The target is N-alpha-acetyltransferase 20.

Target sequence: MGYIMGKAEGSVAREEWHGHVTALSVAPEFRRLGLAAKLMELLEEISERKGGFFVDLFVRVSNQVAVNMYKQLGYSVYRTVLEYYSASNGEPDEDAYDMRKALSRDTEKKSIIPLPHPVRPEDIESQLQTFLFILCMNS

Starting minibinder sequence: DNIRIYNLRLELPEEKMTPIMNITITFENGKPKSIKVKPELIPYKKVSKKEKKEGYEEMMDIARLTLRKLFGIENYPIEIQ

Folding the sequences together gives this model.
Amino acid sequence: MGYIMGKAEGSVAREEWHGHVTALSVAPEFRRLGLAAKLMELLEEISERKGGFFVDLFVRVSNQVAVNMYKQLGYSVYRTVLEYYSASNGEPDEDAYDMRKALSRDTEKKSIIPLPHPVRPEDIESQLQTFLFILCMNS
Amino acid sequence: DNIRIYNLRLELPEEKMTPIMNITITFENGKPKSIKVKPELIPYKKVSKKEKKEGYEEMMDIARLTLRKLFGIENYPIEIQ
Repeated sequence: MGYIMGKAEGSVAREEWHGHVTALSVAPEFRRLGLAAKLMELLEEISERKGGFFVDLFVRVSNQVAVNMYKQLGYSVYRTVLEYYSASNGEPDEDAYDMRKALSRDTEKKSIIPLPHPVRPEDIESQLQTFLFILCMNS
Repeated sequence: DNIRIYNLRLELPEEKMTPIMNITITFENGKPKSIKVKPELIPYKKVSKKEKKEGYEEMMDIARLTLRKLFGIENYPIEIQ
């Protein structure tokens, strides 16, 4: 059927409080019903109600289908994270895009201004007011 | 003729407690037949009666939001379990 998992993280004082999509999955027979968009909108609205400044997610740079889908949903690339995804033996690790969508609390849209340089995974510091949002749907 | 049942589980951990909602939506021939919500609050720090009440109210608000966003359902009676 479909599910989305997310969490909230970051610092309210630094305007870094945000929702983060950790997983999104929609069965093929339900994709034309727009379920992925609806699940993302639900997470975004919950993040709004919790006072978030933006929603973000990581995606493999090679996954252009997903990248284009997130762009259609209003997300943009904020930064590239070098070698975020581990690869099999003999293959190089794969970079991730960190994609963001600003929420209404970020009135000047400062949270989505792209960084000028890629970052390393160890330079991504996540801190630490977290909660987990999980929705699982079965029919 | 056509019965469809959707089971949704939402978990929204917070500082002092974790709200959990199990939502069961039954459709018959494309129309809502029943909506049942089982809300739970799992505290792991001291939580006042006022905080619990506000937690349950927030859970029901989020349940209604979920029904509207995913299914387009508004103002349908909810059976709280």

None of these binders has been made or assayed, and all structures and binding effects are predictions.

The first mutant changes binder lysine 69 to isoleucine, at a helix position that only grazes target Lys38, Glu41 and Glu45. The calculation favors it, and it becomes the baseline. Ile69 packs against all three and target Leu42, probably because a branched hydrocarbon suits both the leucine and the nonpolar stems of the charged residues.

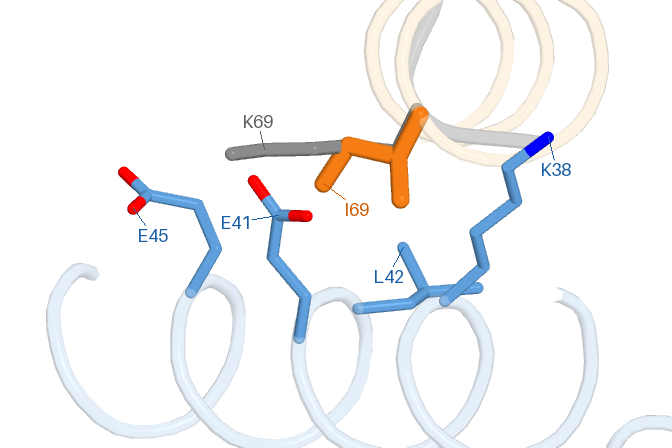
Lysine 69 (gray) to isoleucine (orange), with target Lys38, Glu41, Leu42 and Glu45 in blue. Each close-up shows one of several predicted models, with close polar atoms joined by dashes; the text goes by what most predictions agree on, which may be fewer bonds.

In the binder's first strand, proline 13 to isoleucine replaces a ring resting on target Phe131. The calculation is indifferent, so the baseline stands. Ile13 packs against target Leu132 and forms a backbone hydrogen bond with it, but binder Leu70 loses target Leu42. Gains and losses may cancel.

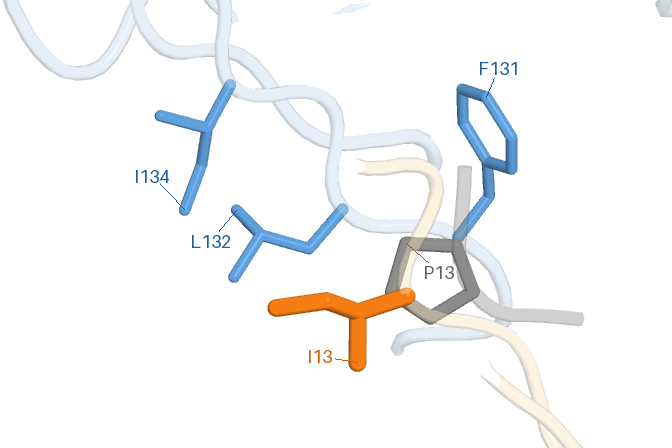
Proline 13 to isoleucine, with target Phe131, Leu132 and Ile134.

Proline 13 to isoleucine returns alongside glutamate 14 to lysine, which alters a loop residue salt-bridged to target Lys50. This pair is favored, and both mutations are kept. Ile13 again pairs with target Leu132, Lys14 merely brushes target Thr130 and Phe131, and binder Ile62 gains target Phe133. Since Ile13 alone is neutral, Lys14 makes the difference in this background, though its sparse contacts do not explain how.

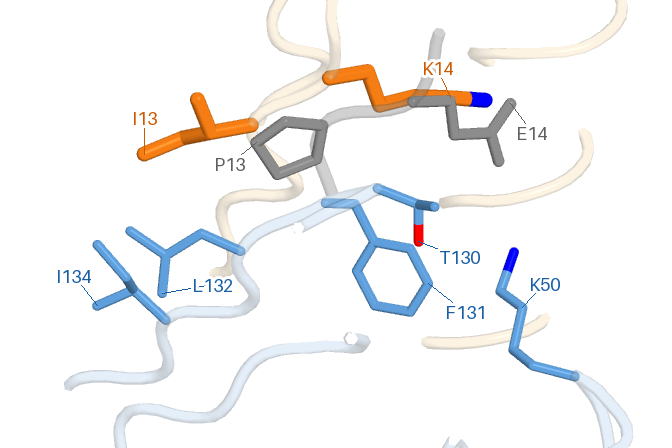
Proline 13 to isoleucine and glutamate 14 to lysine, with target Lys50, Thr130, Phe131 and Leu132.

Isoleucine 69 to alanine shortens the side chain covering target Lys38, Glu41, Leu42 and Glu45. The calculation disfavors it. Ala69 reaches only Leu42, while binder Leu65 loses that residue and binder Phe71 loses target Met137. A new salt bridge from binder Arg68 to Glu45 apparently cannot repay the lost packing.

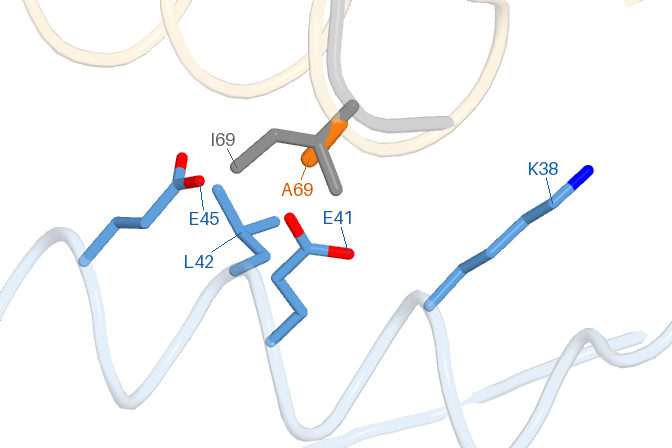
Isoleucine 69 to alanine, with target Lys38, Glu41, Leu42 and Glu45.

The next mutant combines valine 37 to isoleucine, at a site without lasting target contact, and isoleucine 62 to leucine, at a helix site touching target Phe133. It is favored and becomes the baseline. Ile37 remains unengaged, whereas Leu62 spans target Ile46 and Phe133. Bridging the target's helix and strand is a plausible benefit, but neither mutation is tried alone.

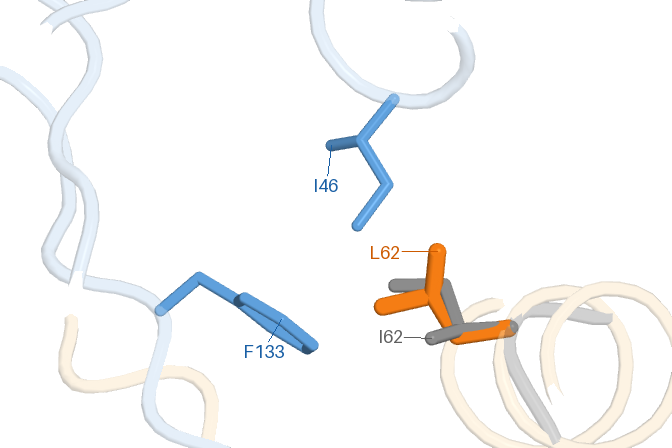
Isoleucine 62 to leucine, with target Ile46 and Phe133.

Glutamate 58 to leucine replaces the binder helix's salt-bridge partner for target Lys50. The mutant is disfavored. Leu58 finds no stable contact, and although binder Leu8 gains target Leu135, the charge pair seems to be worth more.

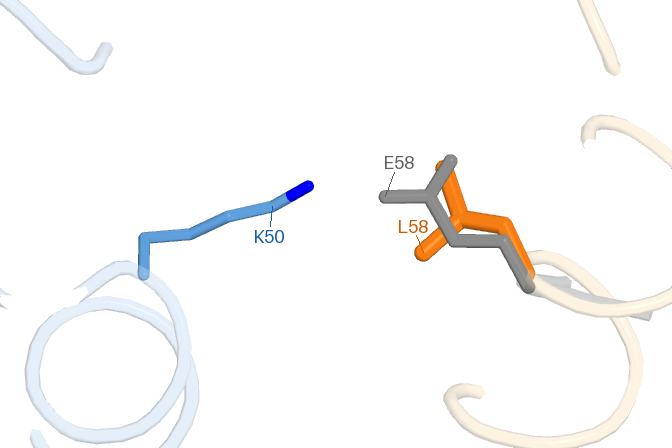
Glutamate 58 to leucine, with target Lys50.

Leucine 62 to alanine and phenylalanine 71 to tyrosine alter residues lying, respectively, against target Ile46 and Phe133 and against target Met137. The calculation disfavors the combination. Ala62 falls out of contact, Tyr71 only skims Met137, and binder Tyr6 loses that methionine as binder Leu70 gains it. Poorer nonpolar packing at either site could be responsible.

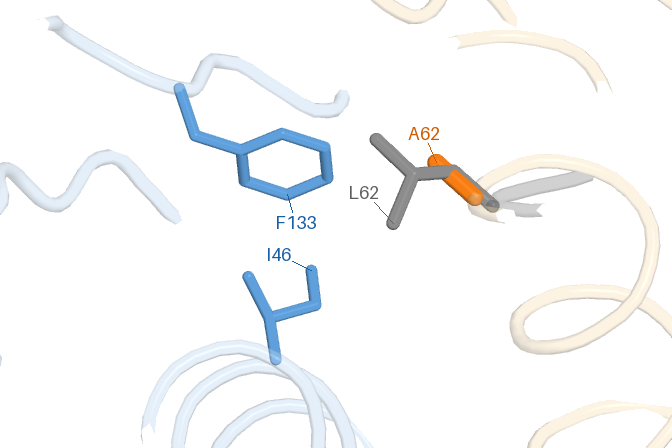
Leucine 62 to alanine, with target Ile46 and Phe133.

Leucine 8 to lysine comes with glutamate 11 to aspartate. Binder Leu8 rests on target Met137, and binder Glu11 shares a backbone hydrogen bond with target Ile134. This mutant is strongly disfavored. It cannot be placed reliably on the target, so its contacts are unknown. Charge at a nonpolar site and aspartate's low strand propensity may each disturb the pairing.

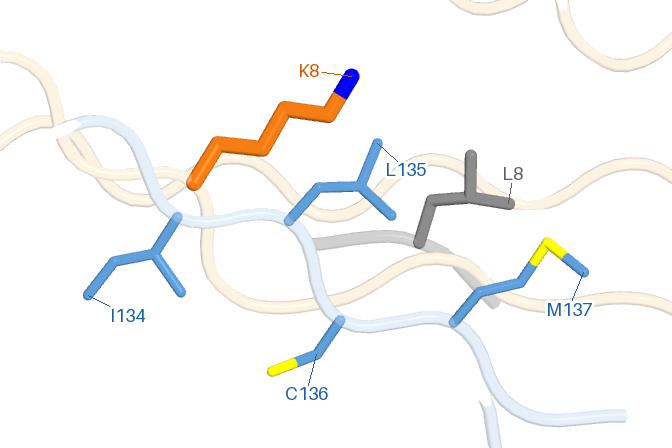
Leucine 8 to lysine, overlaid on the baseline pose, with target Ile134, Leu135, Cys136 and Met137.

Leucine 65 to arginine puts a charge where the binder helix meets target Leu42, Glu45 and Arg49. It is disfavored by the calculation. Binder Arg65 and Arg68 both form salt bridges with Glu45, but Arg65 gives up Leu42 and replaces Arg68 as the positive charge near Arg49. The lost hydrophobic fit probably outweighs the new ion pairs.

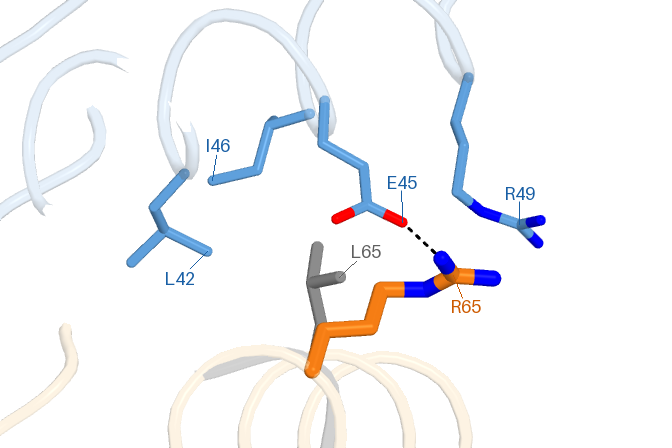
Leucine 65 to arginine, with target Leu42, Glu45, Ile46 and Arg49.

Arginine 9 to valine changes a strand residue whose backbone bonds to that of target Cys136. The calculation favors the baseline over this mutant. The hydrogen bond survives and binder Leu8 gains target Leu135, so the contacts leave the result unexplained.

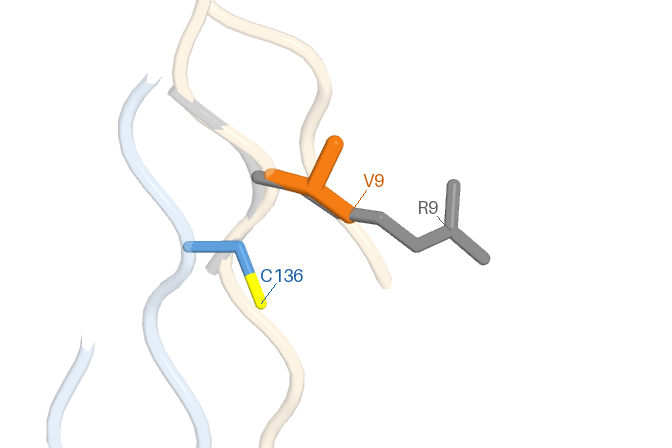
Arginine 9 to valine, with target Cys136.

Aspartate 61 to tyrosine is paired with isoleucine 69 to tyrosine. Binder Asp61 grazes target Arg49, while Ile69 covers target Lys38, Glu41, Leu42 and Glu45. The pair is heavily disfavored. Tyr61 settles against Arg49, which binder Leu65 loses, and Tyr69 hydrogen-bonds to Glu45 but releases Lys38. Either ring may be too bulky for the fit between the helices.

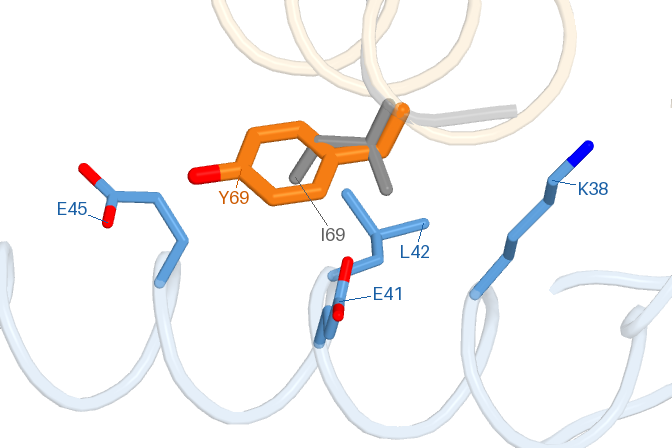
Isoleucine 69 to tyrosine, with target Lys38, Glu41, Leu42 and Glu45.

Arginine 4 to histidine, at a position without persistent target contact, joins arginine 9 to valine, opposite target Cys136. The calculation disfavors them together. His4 hydrogen-bonds to target Ser139, Val9 keeps its backbone bond, and binder Leu8 and Glu11 add packing. These gains apparently fail to offset the cost seen with Val9 alone.

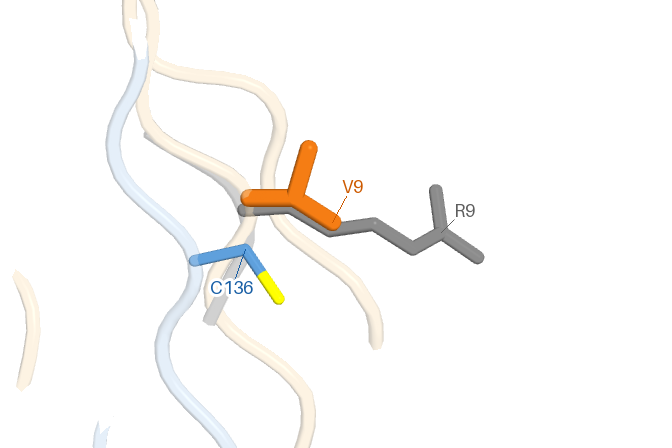
Arginine 9 to valine in the double mutant, with target Cys136.

Leucine 8 to phenylalanine and arginine 9 to tryptophan replace the binder's partners for target Met137 and Cys136. The result is strongly disfavored. Both new residues only skim the target strand, and the backbone bond to Cys136 disappears. Binder Tyr6 and Phe71 also lose Met137, and Ile69 loses target Lys38, suggesting that one or both rings pry the interface apart.

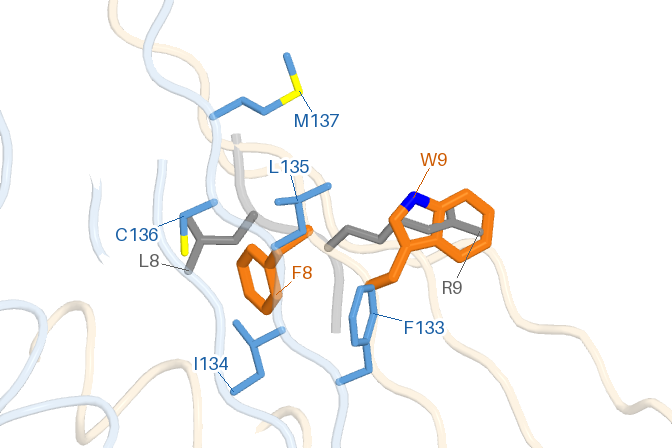
Leucine 8 to phenylalanine and arginine 9 to tryptophan, with target Phe133 through Met137.

Leucine 65 to phenylalanine accompanies leucine 70 to valine. Binder Leu65 contacts target Leu42, Glu45 and Arg49, and Leu70 contacts target Lys38 and Leu39. The calculation disfavors this mutant by a wide margin. Phe65 loses Arg49, while Val70 trades its packing for target Met137 and a backbone hydrogen bond to Lys38. Binder Thr66 and Ile69 both lose Leu42, so the helix probably seats less well.

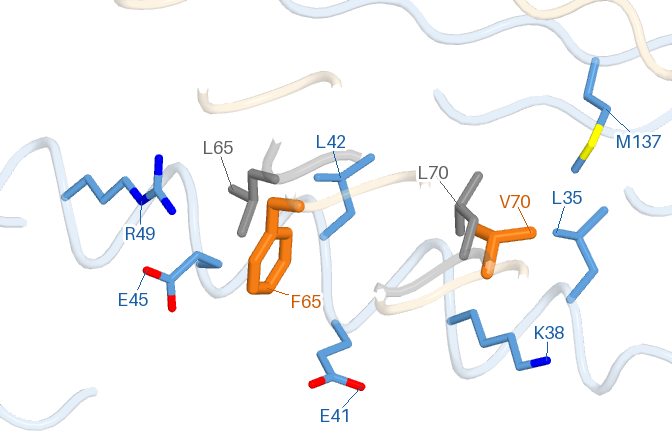
Leucine 65 to phenylalanine and leucine 70 to valine, with target Lys38, Leu42, Glu45, Arg49 and Met137.

Arginine 9 to histidine, opposite target Cys136, is combined with leucine 65 to isoleucine, over target Leu42, Glu45 and Arg49. The mutant is disfavored. His9 retains the backbone bond and binder Arg68 gains a salt bridge to Glu45, but Ile65 misses Leu42. Leucine's shape may matter, though the loss of Arg9 could also account for the result.

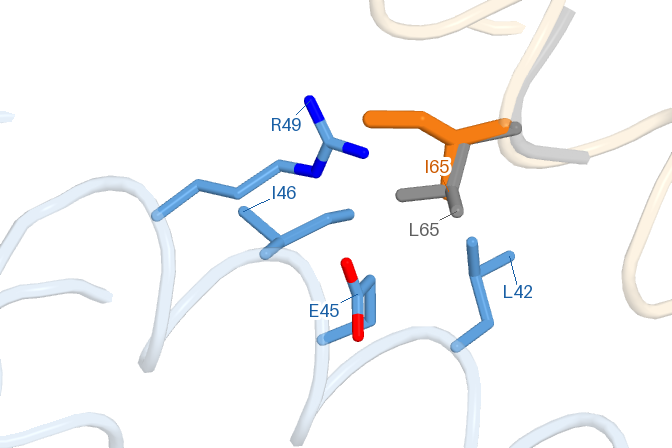
Leucine 65 to isoleucine, with target Leu42, Glu45, Ile46 and Arg49.

Isoleucine 13 to tryptophan enlarges a residue that holds target Leu132 through both backbone bonding and packing. The calculation shows no clear preference, and Ile13 stays. Trp13 keeps both interactions and adds target Ile134, which suggests that this site tolerates bulk without rewarding it.

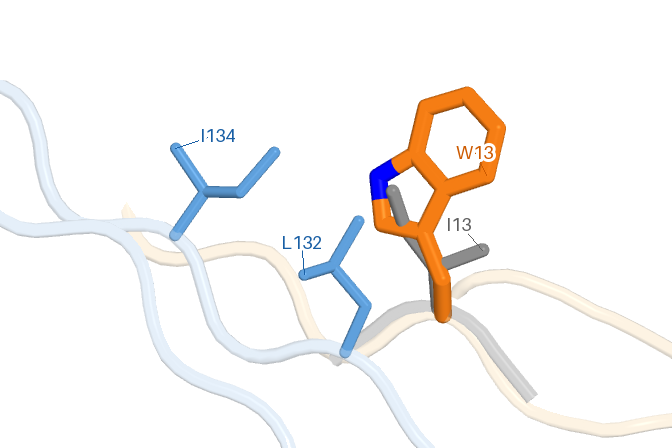
Isoleucine 13 to tryptophan, with target Leu132 and Ile134.

Isoleucine 5 to serine alters a residue lightly touching target Asn138 and Ser139, while arginine 9 to methionine alters the backbone partner of target Cys136. Together they are disfavored. The contacts are essentially unchanged and offer no explanation, although every mutant lacking Arg9 falls below the baseline.

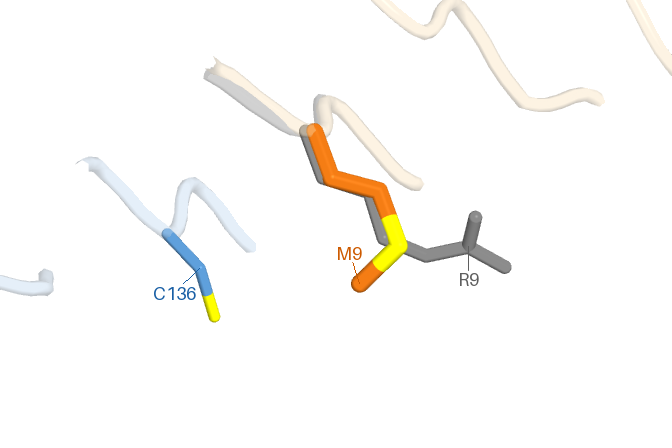
Arginine 9 to methionine, with target Cys136.

The best design overall carries proline 13 to isoleucine, glutamate 14 to lysine, valine 37 to isoleucine, isoleucine 62 to leucine and lysine 69 to isoleucine. The calculation strongly favors it over the starting binder and models its interface with confidence.

Final sequence: DNIRIYNLRLELIKEKMTPIMNITITFENGKPKSIKIKPELIPYKKVSKKEKKEGYEEMMDLARLTLRILFGIENYPIEIQ

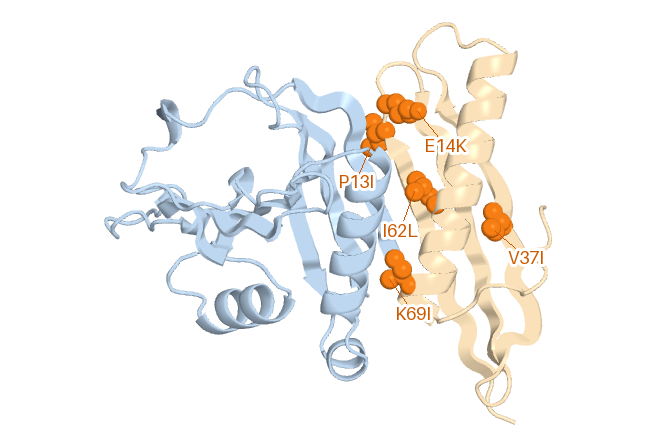
The final complex, with the target pale blue, the binder pale orange and the mutated side chains as orange spheres.

For this target, the predictions favor a binder that pairs a strand with the target's strand and lays a helix along its helix. Binder positions 7, 9, 11 and 13 make backbone hydrogen bonds to target Asn138, Cys136, Ile134 and Leu132, while binder Tyr6, Leu8, Leu10 and Leu12 supply nonpolar packing. Arginine is preferred at 9 for reasons the contacts do not reveal. Position 13 accepts isoleucine or tryptophan, and beside Ile13, lysine is favored over glutamate at 14.

On the binder helix, the predictions favor medium-sized aliphatic side chains: Leu62 between target Ile46 and Phe133, Leu65 and Ile69 around target Leu42, and Leu70 against target Lys38 and Leu39. They are flanked by Glu58, whose charge complements target Lys50, and Phe71, which rests on target Met137. The calculation argues against shrinking position 69, putting arginine at 65 or removing the acid at 58. With less certainty, because the mutations come in pairs, it also argues against alanine at 62, lysine at 8, valine at 70 and aromatic rings at 8, 9, 61, 65 or 69.